The target is the purine-binding chemotaxis protein CheW from Bacillaceae.

Target sequence: MKEDQKVVVFSAGNEEFGVPVLNVISIERAQRLNAIPQMPNYMLGVLTIREELVPIVDTGIILFNKSVNHTDKTKIIVVKTDTLSVGLLVDDAKEIIDIPQNQVKPLNVTYQLSSYITGVATLEGRLITLLDPHKLFYGLEGFERIEEHIHSHH

Starting minibinder: SWRADAFTKYLQTDMEVEELAYILFGNDLSEDDRKNLLDFIRSGKDLYNTLKEESGDSLEELLKYMQDVFMSFMDYFDRKRDEYLARKNQ

Computed backbone of the complex, before any changes:
């Protein structure tokens, strides 16, 4: 009987991260995108995925203020948020794993309210930072412009 | 504990990752396990810096959290050291 959280593990900036698989709609190959004028610098463009218009954002800029380099390993992880689906451009989408709860060190409740990081998994000498996709865009300057753009162009 | 103190010093100073690894385990890890330890130590400081920029108010709680993360990892590397030393003594 499984008691674990299943996550998609990806890399950005030589670090490993996990998002809950239940929030992942798809994993796509990176594509050439056309910048949209007057959008935030982390917004790379939009794609239509499963009949839905999906903004694609540079996860390296969001997490480290450093653009993801495009390689043959570069992927787009499409995640659900409270208001729309968003594509995360990442260095590599490595694997899907089950994380036992006893290998997760959650952030305390006070800290969680100020962070999109929910905790850390410590697996076989790997540090995997767990992200909440519903909070990942809180506080990002200009994200509401992206939402307005997507909803106006549905 | 001395490990928690060493890790806290690493987080708060310009201590090199290799220095902390040596303080923690000397030369008692395989080359692969030492590399993994260095990667963990670096990732720990990166996480600390990310959370520090987001927090603003509770450095003490952040340091305690980071010590707990670090100490939860030491059991893994202690086992790897013990395995390595057992092989060398055969």
């Amino acid at each position: 009987m499984k008691e674990d959280q299943k996550v998609v593990v990806f890399s950005a900036g030589n670090e490993e991260f996990g998002v809950p698989v239940l929030n992942v709609i798809s994993i796509e190959r990176a594509q050439r995108l056309n910048a949209i004028p007057q959008m935030p610098n982390y917004m790379l463009g939009v794609l239509t995925i499963r009949e839905e218009l999906v903004p694609i954002v540079d996860t390296g800029i969001i997490l480290f203020n450093k653009s993801v380099n495009h390689t043959d390993k570069t992927k787009i992880i499409v995640v659900k948020t409270d208001t729309l689906s968003v594509g995360l451009l990442v260095d590599d989408a490595k694997e899907i794993i089950d994380i036992p709860q006893n290998q997760v060190k959650p952030l305390n409740v006070t800290y969680q309210l100020s962070s999109y990081i929910t905790g850390v998994a410590t697996l076989e000498g790997r540090l995997i930072t767990l992200l909440d996709p519903h909070k990942l865009f809180y506080g990002l300057e200009g994200f509401e412009r992206i939402e307005e753009h997507i909803h106006s162009h549905h | 504990s001395w490990r928690a103190d060493a890790f806290t010093k690493y987080l708060q100073t310009d201590m090199e990752v290799e220095e902390l690894a040596y303080i923690l385990f000397g030369n008692d890890l395989s080359e692969d396990d030492r590399k993994n330890l260095l990667d963990f130590i670096r990732s720990g400081k990166d996480l600390y810096n990310t959370l520090k920029e987001e927090s603003g108010d509770s450095l003490e709680e952040l340091l305690k959290y980071m010590q707990d993360v670090f100490m939860s990892f030491m059991d893994y590397f202690d086992r790897k050291r013990d395995e390595y030393l057992a092989r060398k003594n055969q």

All structures and binding effects described here were computed, not measured.

## Design 1: E61Y/Y76N

Both substitutions lay in binder helix 4. E61 grazed target N108, while Y76 rested on target E124 and G125 and hydrogen-bonded to the E124 backbone. The design was a far poorer predicted binder than the starting template and could not be placed reliably. Losing the tyrosine ring may have mattered, but neither substitution was tested alone.

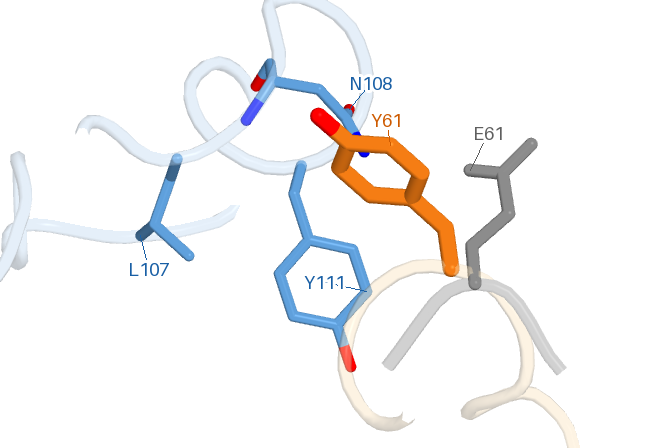
E61Y overlaid on the template pose near target L107, N108 and Y111, with the old side chain gray, the new one orange and target residues blue. The close-ups each come from a single predicted structure, whose polar contacts are dashed; a bond that most other predictions lack is treated as absent in the text.

## Design 2: D46E/D68E/F73Y

In helix 3, D46 sat against the like-charged target E15. In helix 4, D68 brushed target K105, and F73 covered target T122 and G125 through L127. The modelled interaction became much weaker, with no dependable pose. Glutamate would preserve the repulsion at 46, and the added hydroxyl at 73 may have fitted poorly.

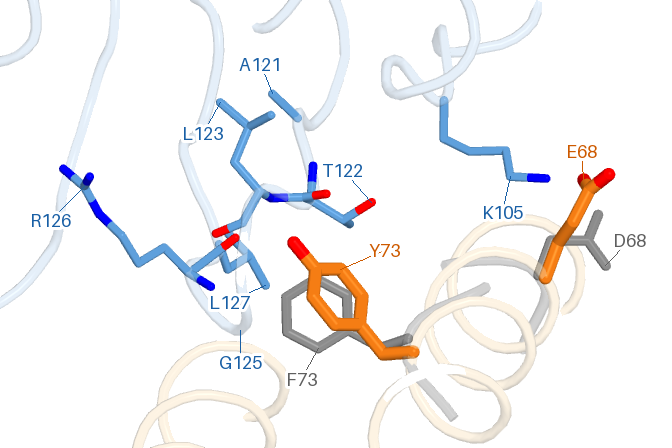
F73Y and D68E overlaid on the template pose near target K105, T122 and L127.

## Design 3: D57M/F73Q

Binder loop residue D57 had no lasting target contact, whereas F73 lay across the target's turn between T122 and L127. This pair underperformed in silico. Its placement was uncertain, so contacts could not explain the result.

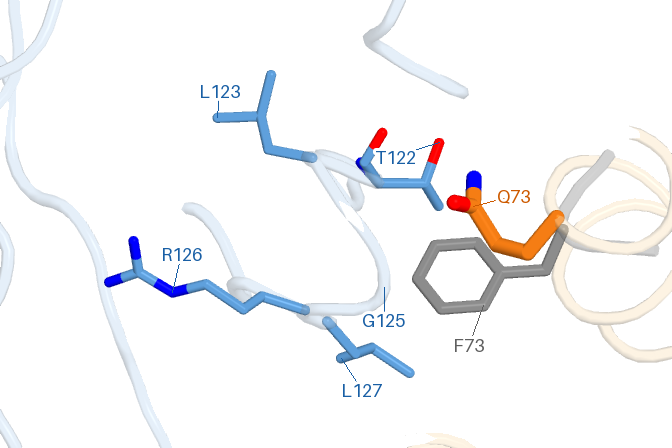
F73Q overlaid on the template pose beside target T122, G125 and L127.

## Design 4: F40W/D46R/L62I

In helix 3, F40 touched target L127 and D46 faced target E15; in helix 4, L62 leaned on target Y111. The combination was a far better predicted binder and became the template.

R46 formed a salt bridge with target E15 and reached target F64. W40 met target R126 and L127, and I62 settled against target L113. Turning repulsion into attraction is a plausible explanation, although the gain belongs to the substitutions jointly.

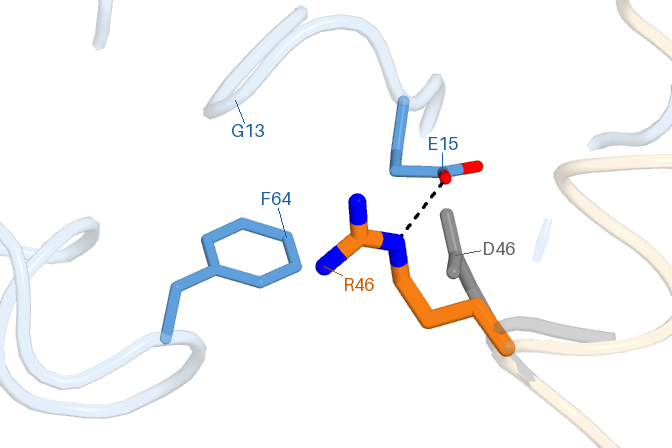
D46R with target G13, E15 and F64.

## Design 5: T50I/V69A

T50 in helix 3 skimmed target Y116 and I117, and V69 in helix 4 nestled against target K105 and V120. The substitutions were predicted to destabilize the complex greatly. I50 reached target F64, but A69 lost V120 and hardly met K105. Removing valine's methyl groups probably left a gap, though the larger residue at 50 could also have contributed.

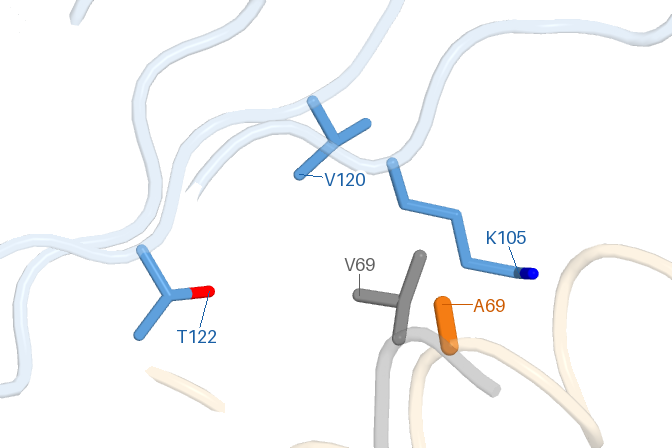
V69A with target K105, V120 and T122.

## Design 6: S43I/Y65F

S43 in helix 3 hydrogen-bonded to target E15 and touched L127. Y65 in helix 4 lay on target K105, L107 and V120, bonding to the K105 and V120 backbones. Predicted binding was essentially unchanged, and the template was kept.

Both new residues lost these hydrogen bonds but kept their neighbors, and F65 added target Y111. Either the hydroxyls contributed little or extra nonpolar contact made up for them.

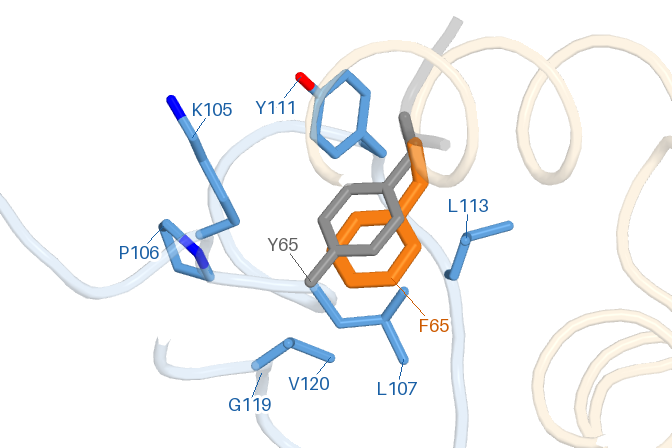
Y65F with target K105, L107, Y111 and V120.

## Design 7: E54L/E61F

E54 in helix 3 hydrogen-bonded to target loop residues S114 and S115, while E61 rested on target Y111. In silico, this design underperformed by a wide margin. L54 met target Y116 and I117 without those bonds, and F61 only grazed target N108 and Y111. The serines may favor a polar partner, although the loosened contact at 61 is another candidate.

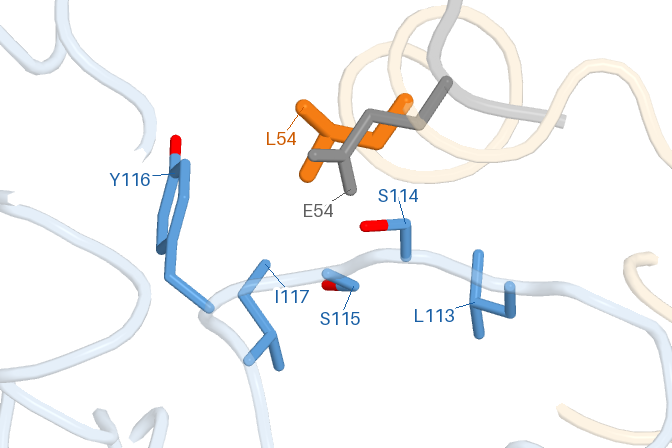
E54L with the target loop from L113 to I117.

## Design 8: T50W/E61L

The template's T50 only just reached target Y116 and I117, and its E61 lay against target Y111. The modelled interaction weakened sharply.

W50 spread over target F17, L63, Y116 and I117, hydrogen-bonding to Y116 and the L63 backbone. However, L61 kept little contact with Y111, and binder E54 lost its bond to target S115. The bulky indole may have disturbed its neighbors: added contacts need not mean a better fit.

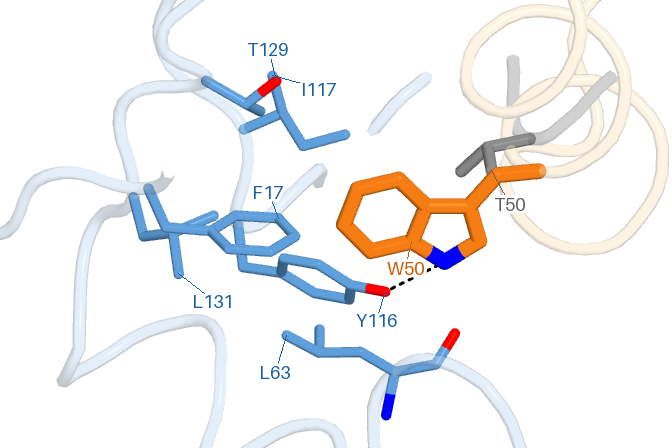
T50W with target F17, L63, Y116 and I117.

## Design 9: S58L/Y65Q

Binder loop residue S58 brushed target L113, while Y65 covered target K105, L107 and V120. The result was a much poorer predicted binder with no reliable pose. Since phenylalanine had been tolerated at 65, loss of the ring is a reasonable suspect, though S58L cannot be excluded.

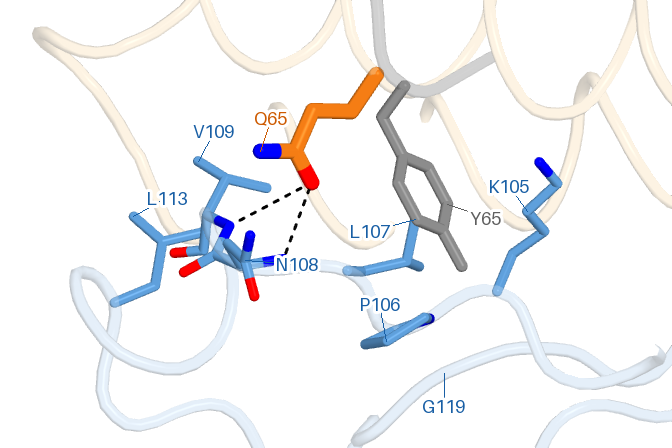
Y65Q with target K105, P106 and L107.

## Design 10: N36T/F73Q

N36 in helix 3 made no persistent contact, and F73 in this template touched only target G125. The design outperformed the template in silico and replaced it.

T36 met target G125, and Q73 hydrogen-bonded to the target backbone at T122 and G125. An amide plausibly suits the exposed backbone of this turn. F73Q had also appeared in the poorer design 3, so the accompanying substitutions or the template apparently mattered.

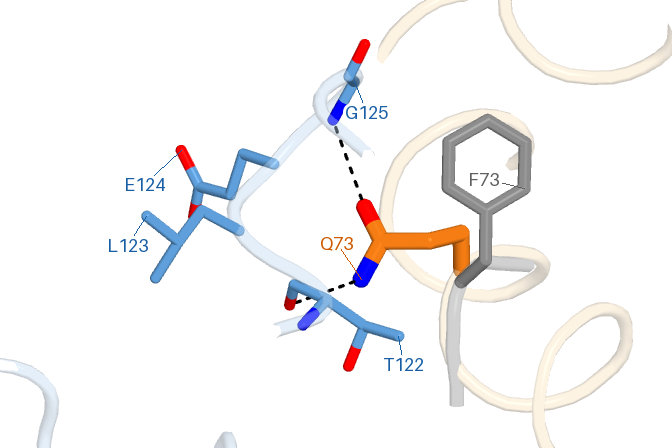
F73Q with target T122 through G125.

## Design 11: S43Y/S72I

Both serines made hydrogen bonds, S43 to target E15 and S72, in helix 4, to target T122. Replacing them was predicted to destabilize the complex. Y43 bonded to target T129 instead, I72 touched T122 without bonding, and binder T36 and E54 lost contact with target G125 and S114, respectively. The added bulk may have shifted the binder.

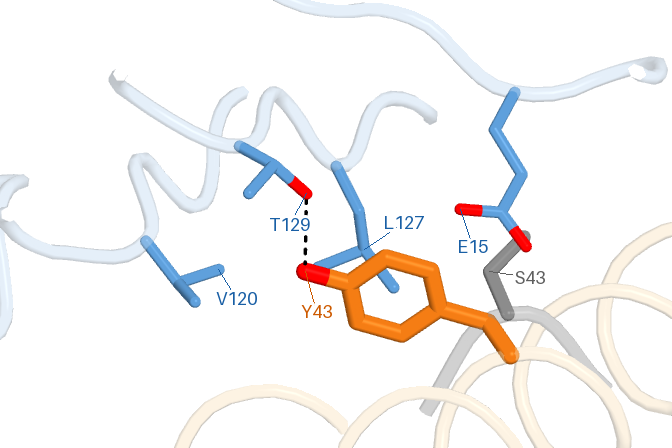
S43Y with target E15, L127 and T129.

## Design 12: D39K/W40F

In helix 3, D39 had no regular target partner, and W40 lay on target R126 and L127. The modelled interaction got stronger, making this the new template.

K39 came just within reach of target N14 and E16, while the restored F40 covered target G125 through L127. Lysine probably complements the acidic E15 and E16, and the smaller ring may fit the turn better. Tryptophan was thus not needed to retain the predicted gain of design 4.

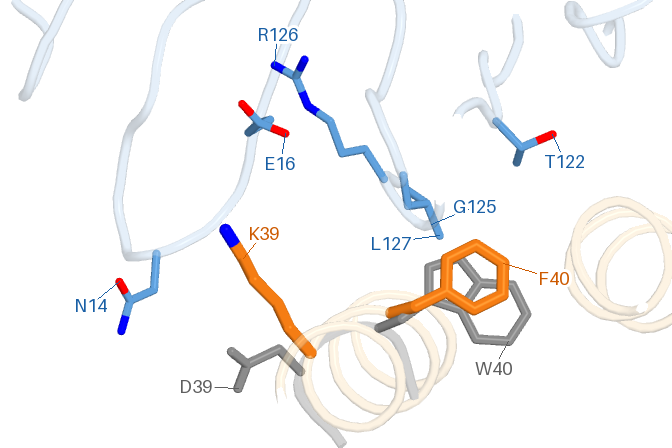
W40F and D39K with target N14, E16, R126 and L127.

## Design 13: I23K/S43N

I23 in helix 2 did not engage the target, while S43 bonded to target E15 and touched L127. The design performed on a par with the template in silico and was not adopted. K23 likewise found no partner, and N43 bonded to the backbone of target N14. One polar contact may simply have replaced another.

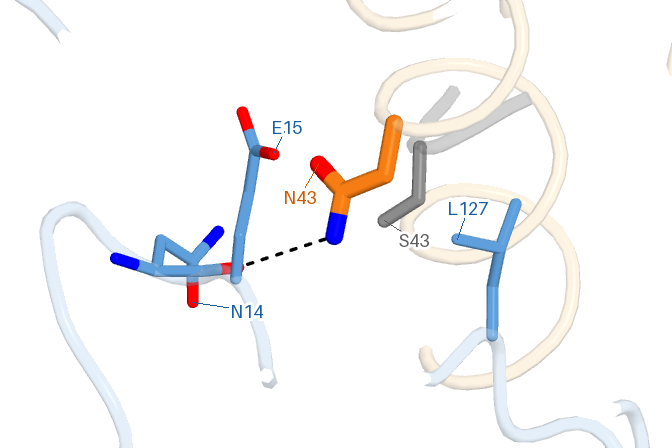
S43N with target N14, E15 and L127.

## Design 14: L47Y/L51I/Y65F

In helix 3, L47 skimmed target I117 and V120, and L51 pressed on target L107. Y65 bonded to the target backbone at K105 and V120. This was a poorer predicted binder.

Y47 met I117 and V120 more fully and I51 kept L107, but F65 lacked the backbone bonds, and binder S55 lost its own to target Q112 and L113. Given the earlier tolerance of Y65F, altered packing along helix 3 seems the likelier cause.

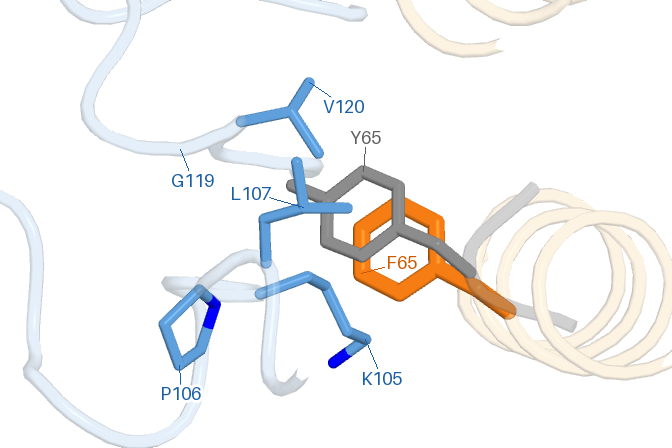
Y65F with target K105, P106, L107 and V120.

## Design 15: T36H/Q73S

T36 touched target G125, and Q73 bonded to the target backbone at T122, E124 and G125. The modelled interaction held steady, and the template stayed. S73 scarcely reached the turn, but H36 bonded to the G125 backbone and binder K39 to that of target N14, perhaps compensating.

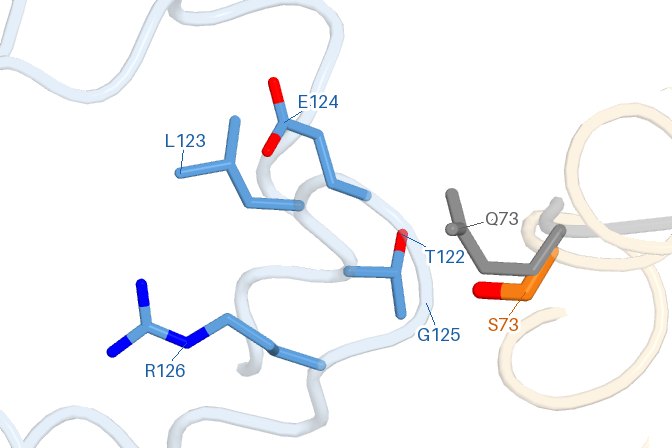
Q73S with target T122 through R126.

## Design 16: R3K/L51I/Q73F

R3 in helix 1 had no stable target contact, L51 met target L107, and Q73 bonded to the target's turn. The design underperformed the template in silico.

K3 stayed unengaged, I51 added target L113, and F73 covered target T122 and G125 through L127 without hydrogen bonds. Losing those bonds may have hurt, but L51I, shared with the poorer design 14, is also suspect.

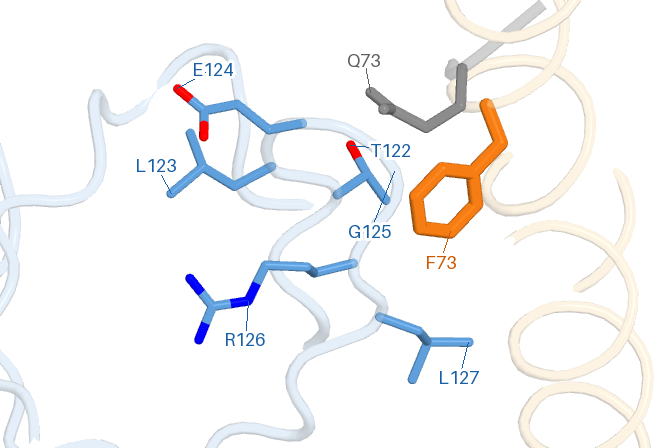
Q73F with target T122 through L127.

## Design 17: Y65W/S72H

Y65 lay on target K105, L107 and V120, and S72 bonded to target T122. The pair was predicted to leave the complex about as stable as before and was not carried forward. W65 covered the same patch more broadly and bonded to the backbone of target P106. H72 kept the T122 bond and added one to the backbone of target N102. Binder E54 lost target S114, possibly offsetting these additions.

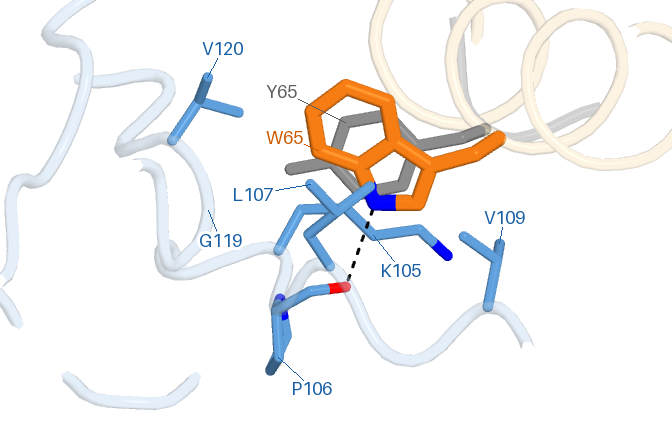
Y65W with target K105, P106, L107 and V120.

## What CheW wants from a binder

The best predicted binder was design 12, which far outperformed the start in silico and differed from it by N36T/D39K/D46R/L62I/F73Q.

Its sequence: SWRADAFTKYLQTDMEVEELAYILFGNDLSEDDRKTLLKFIRSGKRLYNTLKEESGDSLEEILKYMQDVFMSQMDYFDRKRDEYLARKNQ

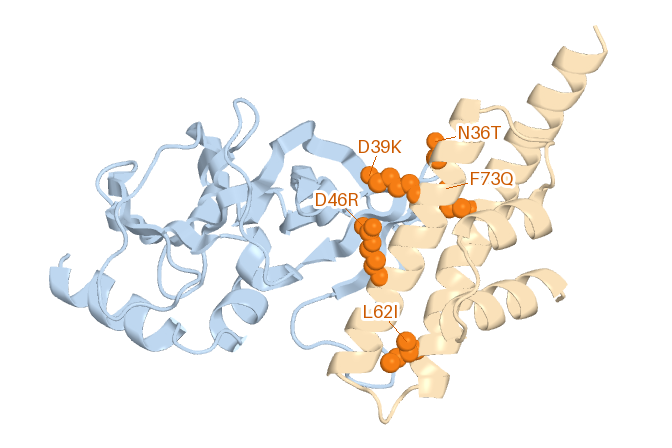
The final complex, with the target pale blue, the binder pale orange and side chains that differ from the start as orange spheres.

Binder helices 3 and 4 carried the interface. Because substitutions always came in groups, the preferences of single positions remain inferences.

The predictions favored a nonpolar center: an aromatic ring at 65 and valine at 69 over target K105 and V120, leucine at 51 on target L107, isoleucine at 62 on target L113, and phenylalanine at 40 on target L127.

Around it, they favored positive charge at 46 and 39 near target E15 and E16, and hydrogen-bonding residues at 54 and 55 for the target loop from Q112 to S115. The target's turn from T122 to G125 suited polar residues at 36, 72 and 73, with binder Y76 alongside.

The predictions argued against an acid at 46, larger residues at 50, isoleucine at 51, hydrophobic replacements for E54 or E61, alanine at 69, and loss of the rings at 65 or 76.